A lysine on a strand of a bacterial KaiB domain-containing protein sits between a tryptophan and an aspartate of the starting antibody Fv. Every structure and outcome here is predicted; nothing was measured.

Target: MRSASNNHYTDNTEHVERYILYLFVAGATCRSADAIKNVTQICNDRLKNKYELKVIDIYQQPELARQEQIIAVPTLVKKLPVPLKRFIGDLSNIERIVASLV

Starting design: VH: EVQLVESGGDLVKPGGSLKLSCAASGFFFSYIWMSWVRQTPDKRLEWVATINDGGSTTYYPDSVKGRFTISRDNAKNTLYLQMSSLKSEDSAMYYCARDGPHPFGGFGYWGQGTLVTVSA VL: DIVMTQSPSSLTVTAGEKVTMSCTSSQSLLYSNSKFNPLTWYQQKPGQPPKVLIYWADTRESGVPDRFTGSGSGTDFTLTISSVQAEDLAVYYCQNTLNNRGTFGGGTKLELK

Predicted complex (target, then binder):
Amino acid sequence: MRSASNNHYTDNTEHVERYILYLFVAGATCRSADAIKNVTQICNDRLKNKYELKVIDIYQQPELARQEQIIAVPTLVKKLPVPLKRFIGDLSNIERIVASLV
Amino acid sequence: EVQLVESGGDLVKPGGSLKLSCAASGFFFSYIWMSWVRQTPDKRLEWVATINDGGSTTYYPDSVKGRFTISRDNAKNTLYLQMSSLKSEDSAMYYCARDGPHPFGGFGYWGQGTLVTVSA
Amino acid sequence: DIVMTQSPSSLTVTAGEKVTMSCTSSQSLLYSNSKFNPLTWYQQKPGQPPKVLIYWADTRESGVPDRFTGSGSGTDFTLTISSVQAEDLAVYYCQNTLNNRGTFGGGTKLELK
């Protein structure tokens, strides 16, 4: 889901605006490694020094996958800035992901 | 800027208890996994606890499991380590640490530490 | 848990020399059929907490001079400093970052003559 609103979230914290991203993957496989590298590359190219990226392996952390209602992998969840956005399935379409993050 | 300030280190006797605190600022604490790492007098680093962003999941090595409890108060931006049944080998500088920004990149941010000494 | 072993425990060198230190893990850190190794190198200068130098075994953290190079895969990893400078005096640690139970190596202390 992509934000279409002119409304910006406001937060009373004093730090630089940052993206908080969670990437859900399944197992220590080449598909997971590719997803991790691709998303990190997008973050370094477009969000340099403005992001936090946490990776959750659903086999190691099934409770967290359930809490976030993860139904497919890979799934990228942007927690901040609001609103929350999810990018489910194939993350190879880098242009769409970049447009939705900025 | 990210700041992590530990407190609560003290001199205690074996078998004693101690609660450490870490005040966090400069980032969205409630969205970030936090850890405690200790450095013993011989300069070895040992991971001792991790807690996820909401506090629902915790991790410990066998060396402290059952004796140490990591917790967090997201309303106060504070991380805690409750230590009990302290042993001389628990003597160390205790660091508050957090992941990030890179996945699998280790602890990108550390406090200055608080010293715990367990001595008869 | 995964045991990380570093060698040598200490090095004494002259400024400008090339330095190599090793880190060995008891289990492979490599994601299957990939080049991805969750392995981090830290530098700890006297009186300071550790600082990330290299993550993913071979990727320099922002602001780290290019004289620092990480290499290796699977179970065997190397940190190289191509020309040691005075500010590089520190203890260097490797850490397995494969999961949420990340263990550290014992450290390599670098000293100048």

H: and L: mark the antibody's heavy and light chains, each numbered sequentially; unprefixed residues are the target's.

## Trial 1

H:P103 rests on L53 and V55, L:Y55 grazes N44, and L:W56 covers K37 and T40. What follows from H:P103M, L:Y55N and L:W56N?

Result: Computed binding goes down sharply. The pose shifts, and although methionine reaches V55 and D57, neither asparagine holds a contact. Losing aromatic cover on the helix probably contributes.

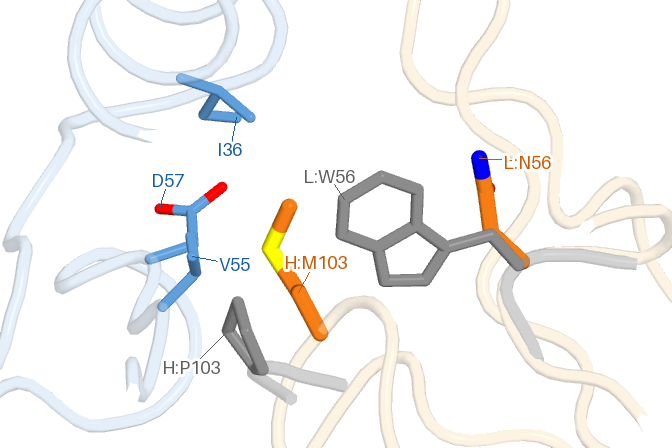
H:P103M and L:W56N near I36, V55 and D57, with the old binder overlaid on the new pose (old side chains gray, new orange, target blue). In every panel, a dashed line is a polar contact in that particular model; a bond that most other predictions lack is treated as absent in the text.

## Trial 2

H:H102 hydrogen-bonds to Y51, beside H:P103. How do H:H102D and H:P103G fare?

Result: The variant ranks far lower, with no reliable pose. Replacing proline with glycine may loosen CDR-H3.

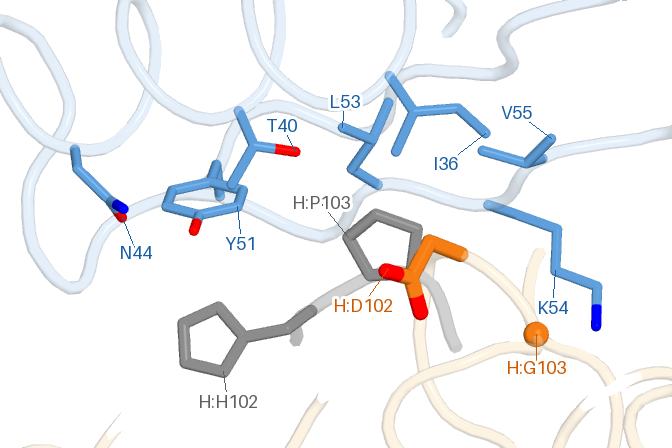
H:H102D and H:P103G overlaid on the earlier pose, near Y51, L53 and V55.

## Trial 3

H:G26 has no steady partner, H:F28 touches L80, and L:Y31 spans A28, T29, S32, A33 and I36. What about H:G26D, H:F28W and L:Y31L?

Result: The calculation disfavors them. Aspartate brushes H15 and tryptophan adds V16 and I20, but leucine keeps only A28, suggesting that this patch needs a broad ring.

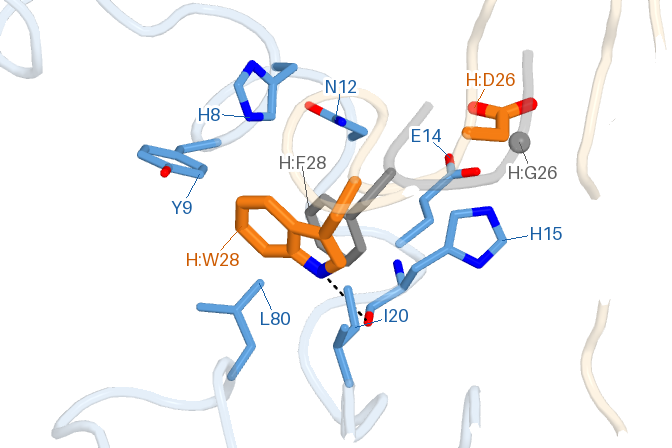
H:F28W and H:G26D near H15, I20 and L80.

## Trial 4

H:W33 lies against K54, I56 and L64. What happens with H:W33F, alongside H:F28P and L:Y31F?

Result: This variant ranks higher and becomes the working design. H:P28 touches I20 and L80, H:F33 trades I56 for Y22, and L:F31 keeps all but I36. H:N52 gains L64 and Q67, perhaps because smaller side chains let CDR-H2 settle closer.

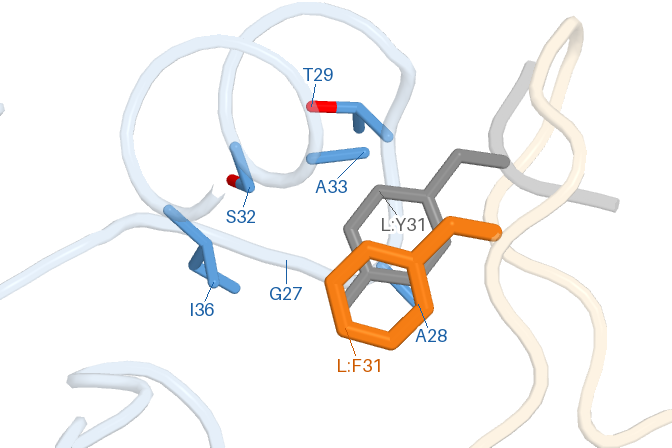
L:Y31F near A28, T29, S32 and A33.

## Trial 5

H:P28 covers I20 and L80, and L:F31 covers A28, T29, S32 and A33. What if H:P28F and L:F31Y restore the originals?

Result: The pair scores below the working design. H:F28 misses I20, and L:S32 loses its backbone-to-backbone hydrogen bonds with A28 and C30. At least one of the two reversed substitutions apparently helps.

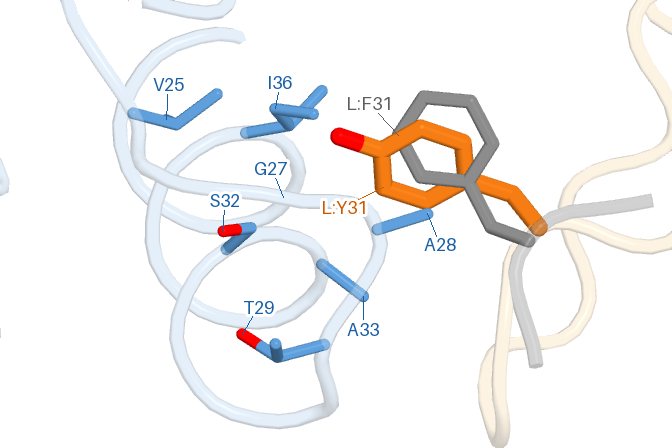
L:F31Y near A28, S32, A33 and I36.

## Trial 6

H:R98 forms a salt bridge with E52, and L:S32, next to L:F31, pairs with the A28 and C30 backbone. Where do H:R98N, L:F31G and L:S32L lead?

Result: Binding is less likely, by the model. In a shifted pose, asparagine only skims E52, glycine touches nothing, and leucine leans on A28. The lost bridge, ring and backbone pairing could each matter.

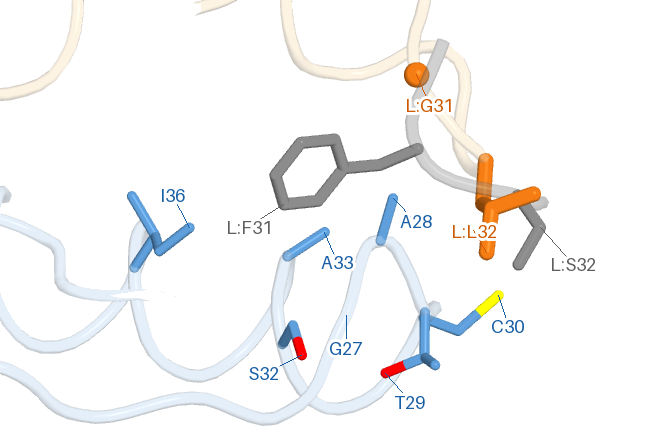
L:F31G and L:S32L near A28, C30 and A33.

## Trial 7

H:I32 grazes I20, Y22 and E52; H:F33 touches Y22, K54 and L64; L:E61 is free. What do H:I32D, H:F33I and L:E61A do?

Result: The variant ranks far lower. H:I33 keeps only Y22. H:D32 bridges to K54 while H:D99 loses that bridge, and it sits near E52, where like charges probably repel.

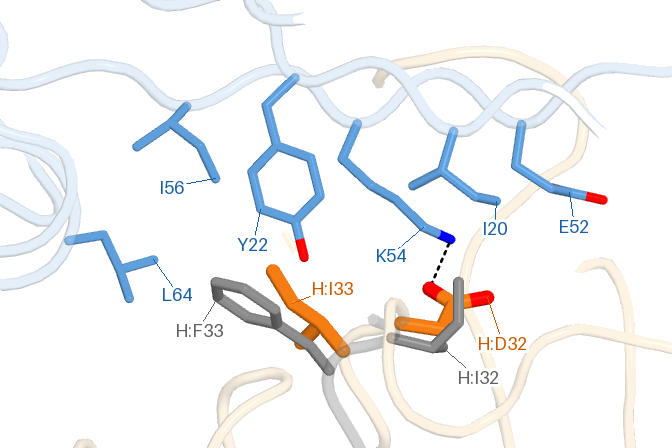
H:I32D and H:F33I near Y22, E52 and K54.

## Trial 8

H:Y109 brushes E52, and L:N33 rests on C30. How do H:Y109H and L:N33V compare?

Result: Computed binding goes down. The pose moves, histidine makes no contact, and valine hardly reaches C30. L:S32 loses its bond to A28, so CDR-L1 may be less well seated.

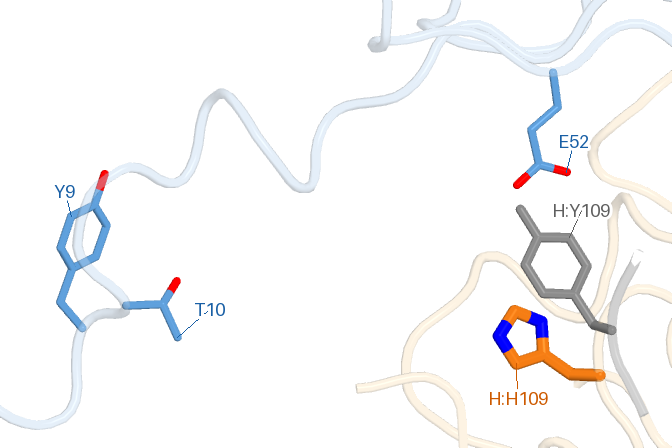
H:Y109H near Y9, T10 and E52.

## Trial 9

H:F33 meets Y22, K54 and L64, L:N33 meets C30, and L:F36 meets I36. What comes of H:F33Y, L:N33I and L:F36W?

Result: The calculation strongly disfavors them. Tyrosine adds I56 and tryptophan keeps I36, but isoleucine leaves C30. CDR-H2 also loses hydrogen bonds to Y22 and Q67, possibly displaced by the larger ring.

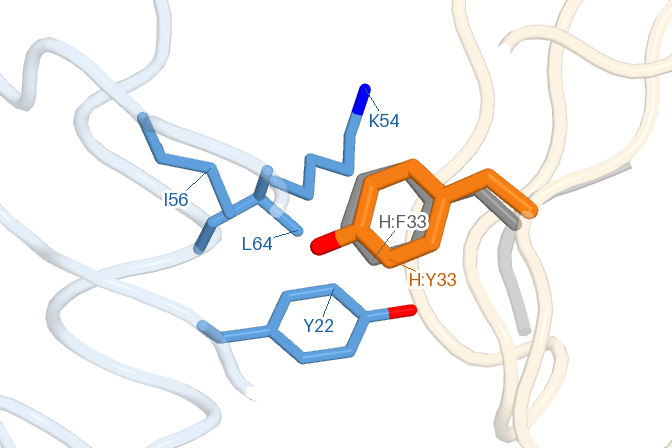
H:F33Y near Y22, K54, I56 and L64.

## Trial 10

H:S56 hydrogen-bonds to Q67, H:D99 bridges to K54, and L:F36 touches I36. What is the effect of H:S56P, H:D99S and L:F36Y?

Result: The variant ranks about level, and the working design stays. Both polar links go, while tyrosine meets A33 and K37 and H:Y59 gains E63. Either those links are dispensable or the gains offset them.

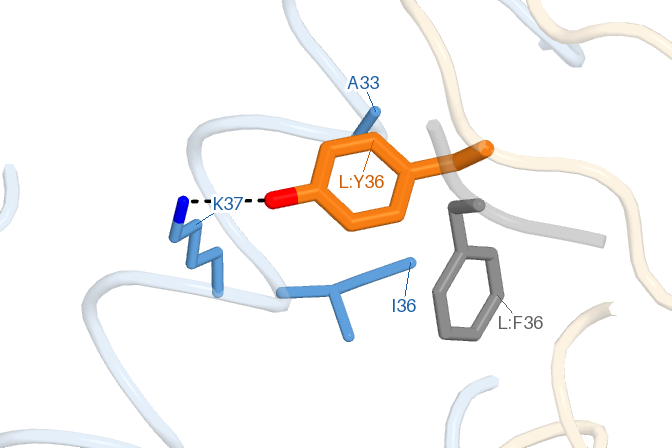
L:F36Y near A33, I36 and K37.

## Trial 11

H:F104 spans I36 and V55, L:F36 shares I36, and L:S32 pairs with target backbone. How about H:F104I, L:S32V and L:F36D?

Result: Binding is far less likely, by the model. The pose shifts, isoleucine keeps only V55, and the other two lose contact. Uncovering hydrophobic I36 is a plausible cause.

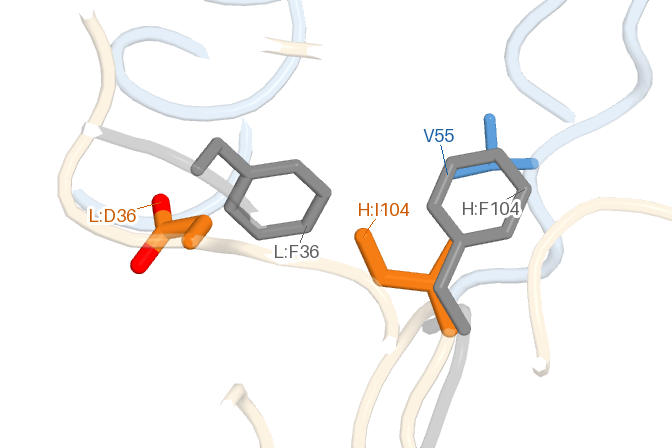
H:F104I and L:F36D near V55, with the old binder overlaid on the new pose.

## Trial 12

H:Y31 lies on I20, K79 and L80, its backbone bonded to Y22, while H:Y109 skims E52. What do H:Y31A and H:Y109L bring?

Result: Computed binding goes down steeply. Alanine keeps everything but K79, and leucine has no partner. The contact changes seem too modest to explain this, though alanine buries much less surface.

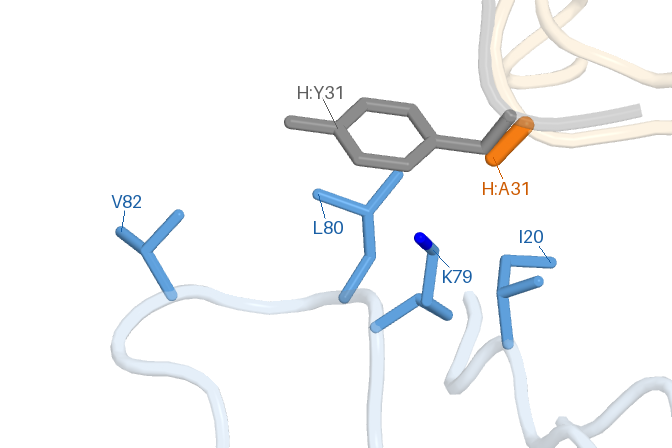
H:Y31A near I20, K79 and L80.

## Trial 13

H:F33 touches Y22, K54 and L64, H:T57 touches L64 and Q67, and L:S32 pairs with A28 and C30. What happens with H:F33A, H:T57S and L:S32G?

Result: The ranking barely moves, and the working design stays. Nearly all those contacts vanish, but in a shifted pose H:D53 bridges to K54 and H:P28 reaches R18, which may compensate.

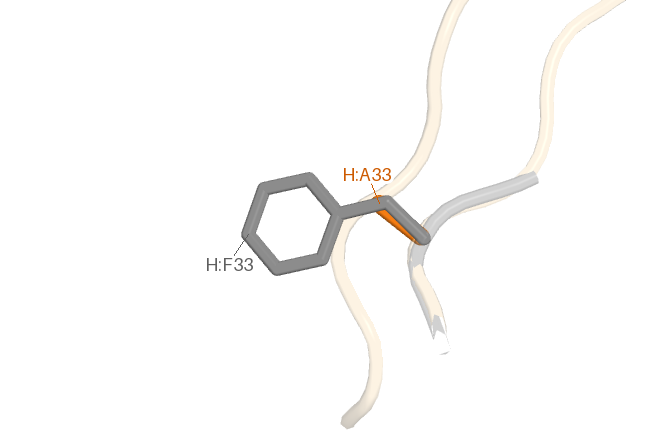
H:F33A with the old binder overlaid on the new pose, and no target residue close enough to draw.

## Trial 14

H:D99 bridges to K54, and L:N99 hydrogen-bonds to Q60. How do H:D99R and L:N99H fare?

Result: They score below the working design. The pose shifts, histidine loses Q60, and arginine only brushes E52 and K54. Since serine was tolerated at H:99, bulk or positive charge beside K54 may be the trouble.

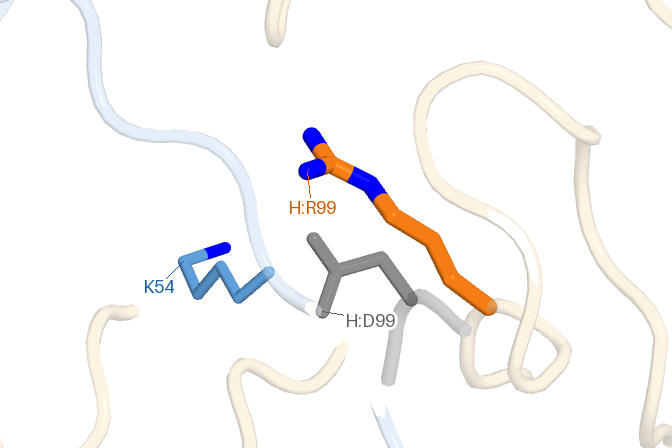
H:D99R near K54.

## Trial 15

H:F104 covers I36 and V55, L:F31 covers A28, T29, S32 and A33, and L:S34 touches C30. What about H:F104G, L:F31Y and L:S34G?

Result: The variant ranks lower. Tyrosine hydrogen-bonds to D57, but neither glycine makes contact, which probably costs packing. As in trial 5, tyrosine coincides with L:S32 losing its backbone pairing.

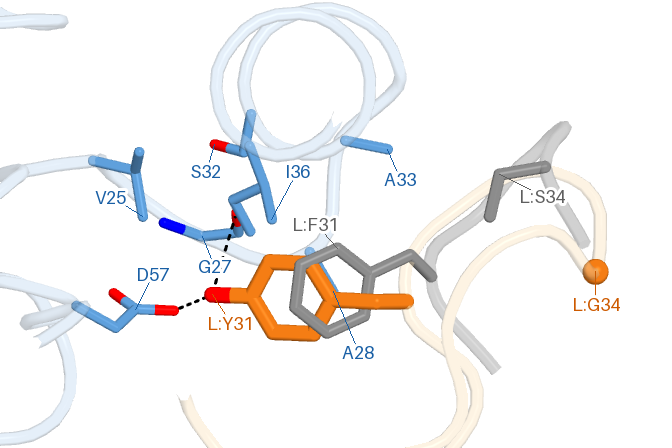
L:F31Y and L:S34G near A28, I36 and D57.

## Trial 16

Neither H:S30 nor L:R101 steadily touches the target. What follows from H:S30G and L:R101P?

Result: The calculation favors the pair, which is carried forward. Neither new residue makes contact, but H:Y59 gains a hydrogen bond to E63, and the L:L98 backbone gains one to Q60. Altered loop shape may be responsible.

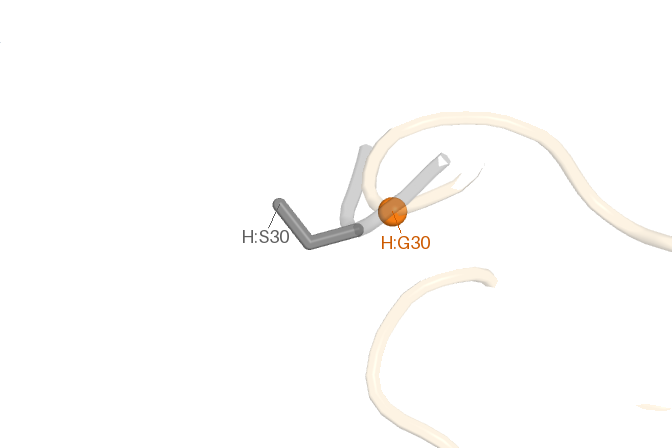
H:S30G, with no target residue close enough to draw.

## What the target wants

The best design carries H:F28P, H:S30G, H:W33F, L:Y31F and L:R101P. It ranks above the start, with a confidently predicted interface.

Final design: VH: EVQLVESGGDLVKPGGSLKLSCAASGFPFGYIFMSWVRQTPDKRLEWVATINDGGSTTYYPDSVKGRFTISRDNAKNTLYLQMSSLKSEDSAMYYCARDGPHPFGGFGYWGQGTLVTVSA VL: DIVMTQSPSSLTVTAGEKVTMSCTSSQSLLFSNSKFNPLTWYQQKPGQPPKVLIYWADTRESGVPDRFTGSGSGTDFTLTISSVQAEDLAVYYCQNTLNNPGTFGGGTKLELK

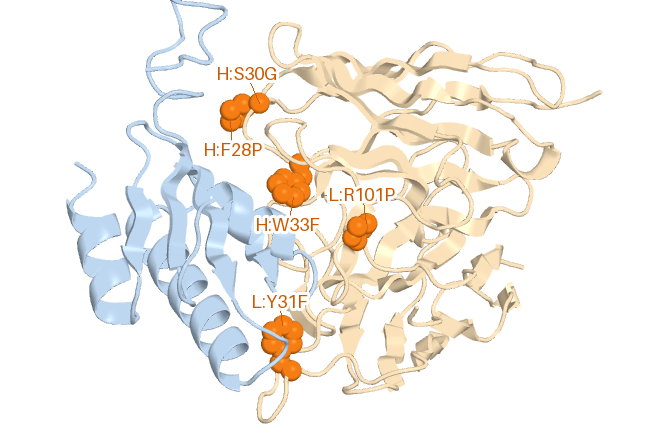
The final complex, with the target pale blue, the binder pale orange and changed side chains as orange spheres.

Because substitutions came in groups, individual preferences are inferences. The predictions favor rings on the hydrophobic patches: H:P28 and H:Y31 on I20 and L80, H:P103 on L53 and V55, H:F104 and an aromatic L:36 around I36, and L:F31 across A28 to A33. H:F33 suits Y22, K54 and L64, although an alanine variant holds level in another pose.

The favored polar contacts include H:R98 with E52, a small L:S32 and L:N33 beside C30, and hydrogen bonds to Q60, E63 and Q67. H:D99 complements K54 but appears replaceable by serine.

The predictions argue against stripping rings from H:31, H:103, H:104 or L:31, putting branched hydrophobic side chains at L:32 or L:33, and placing like charges beside E52 or K54.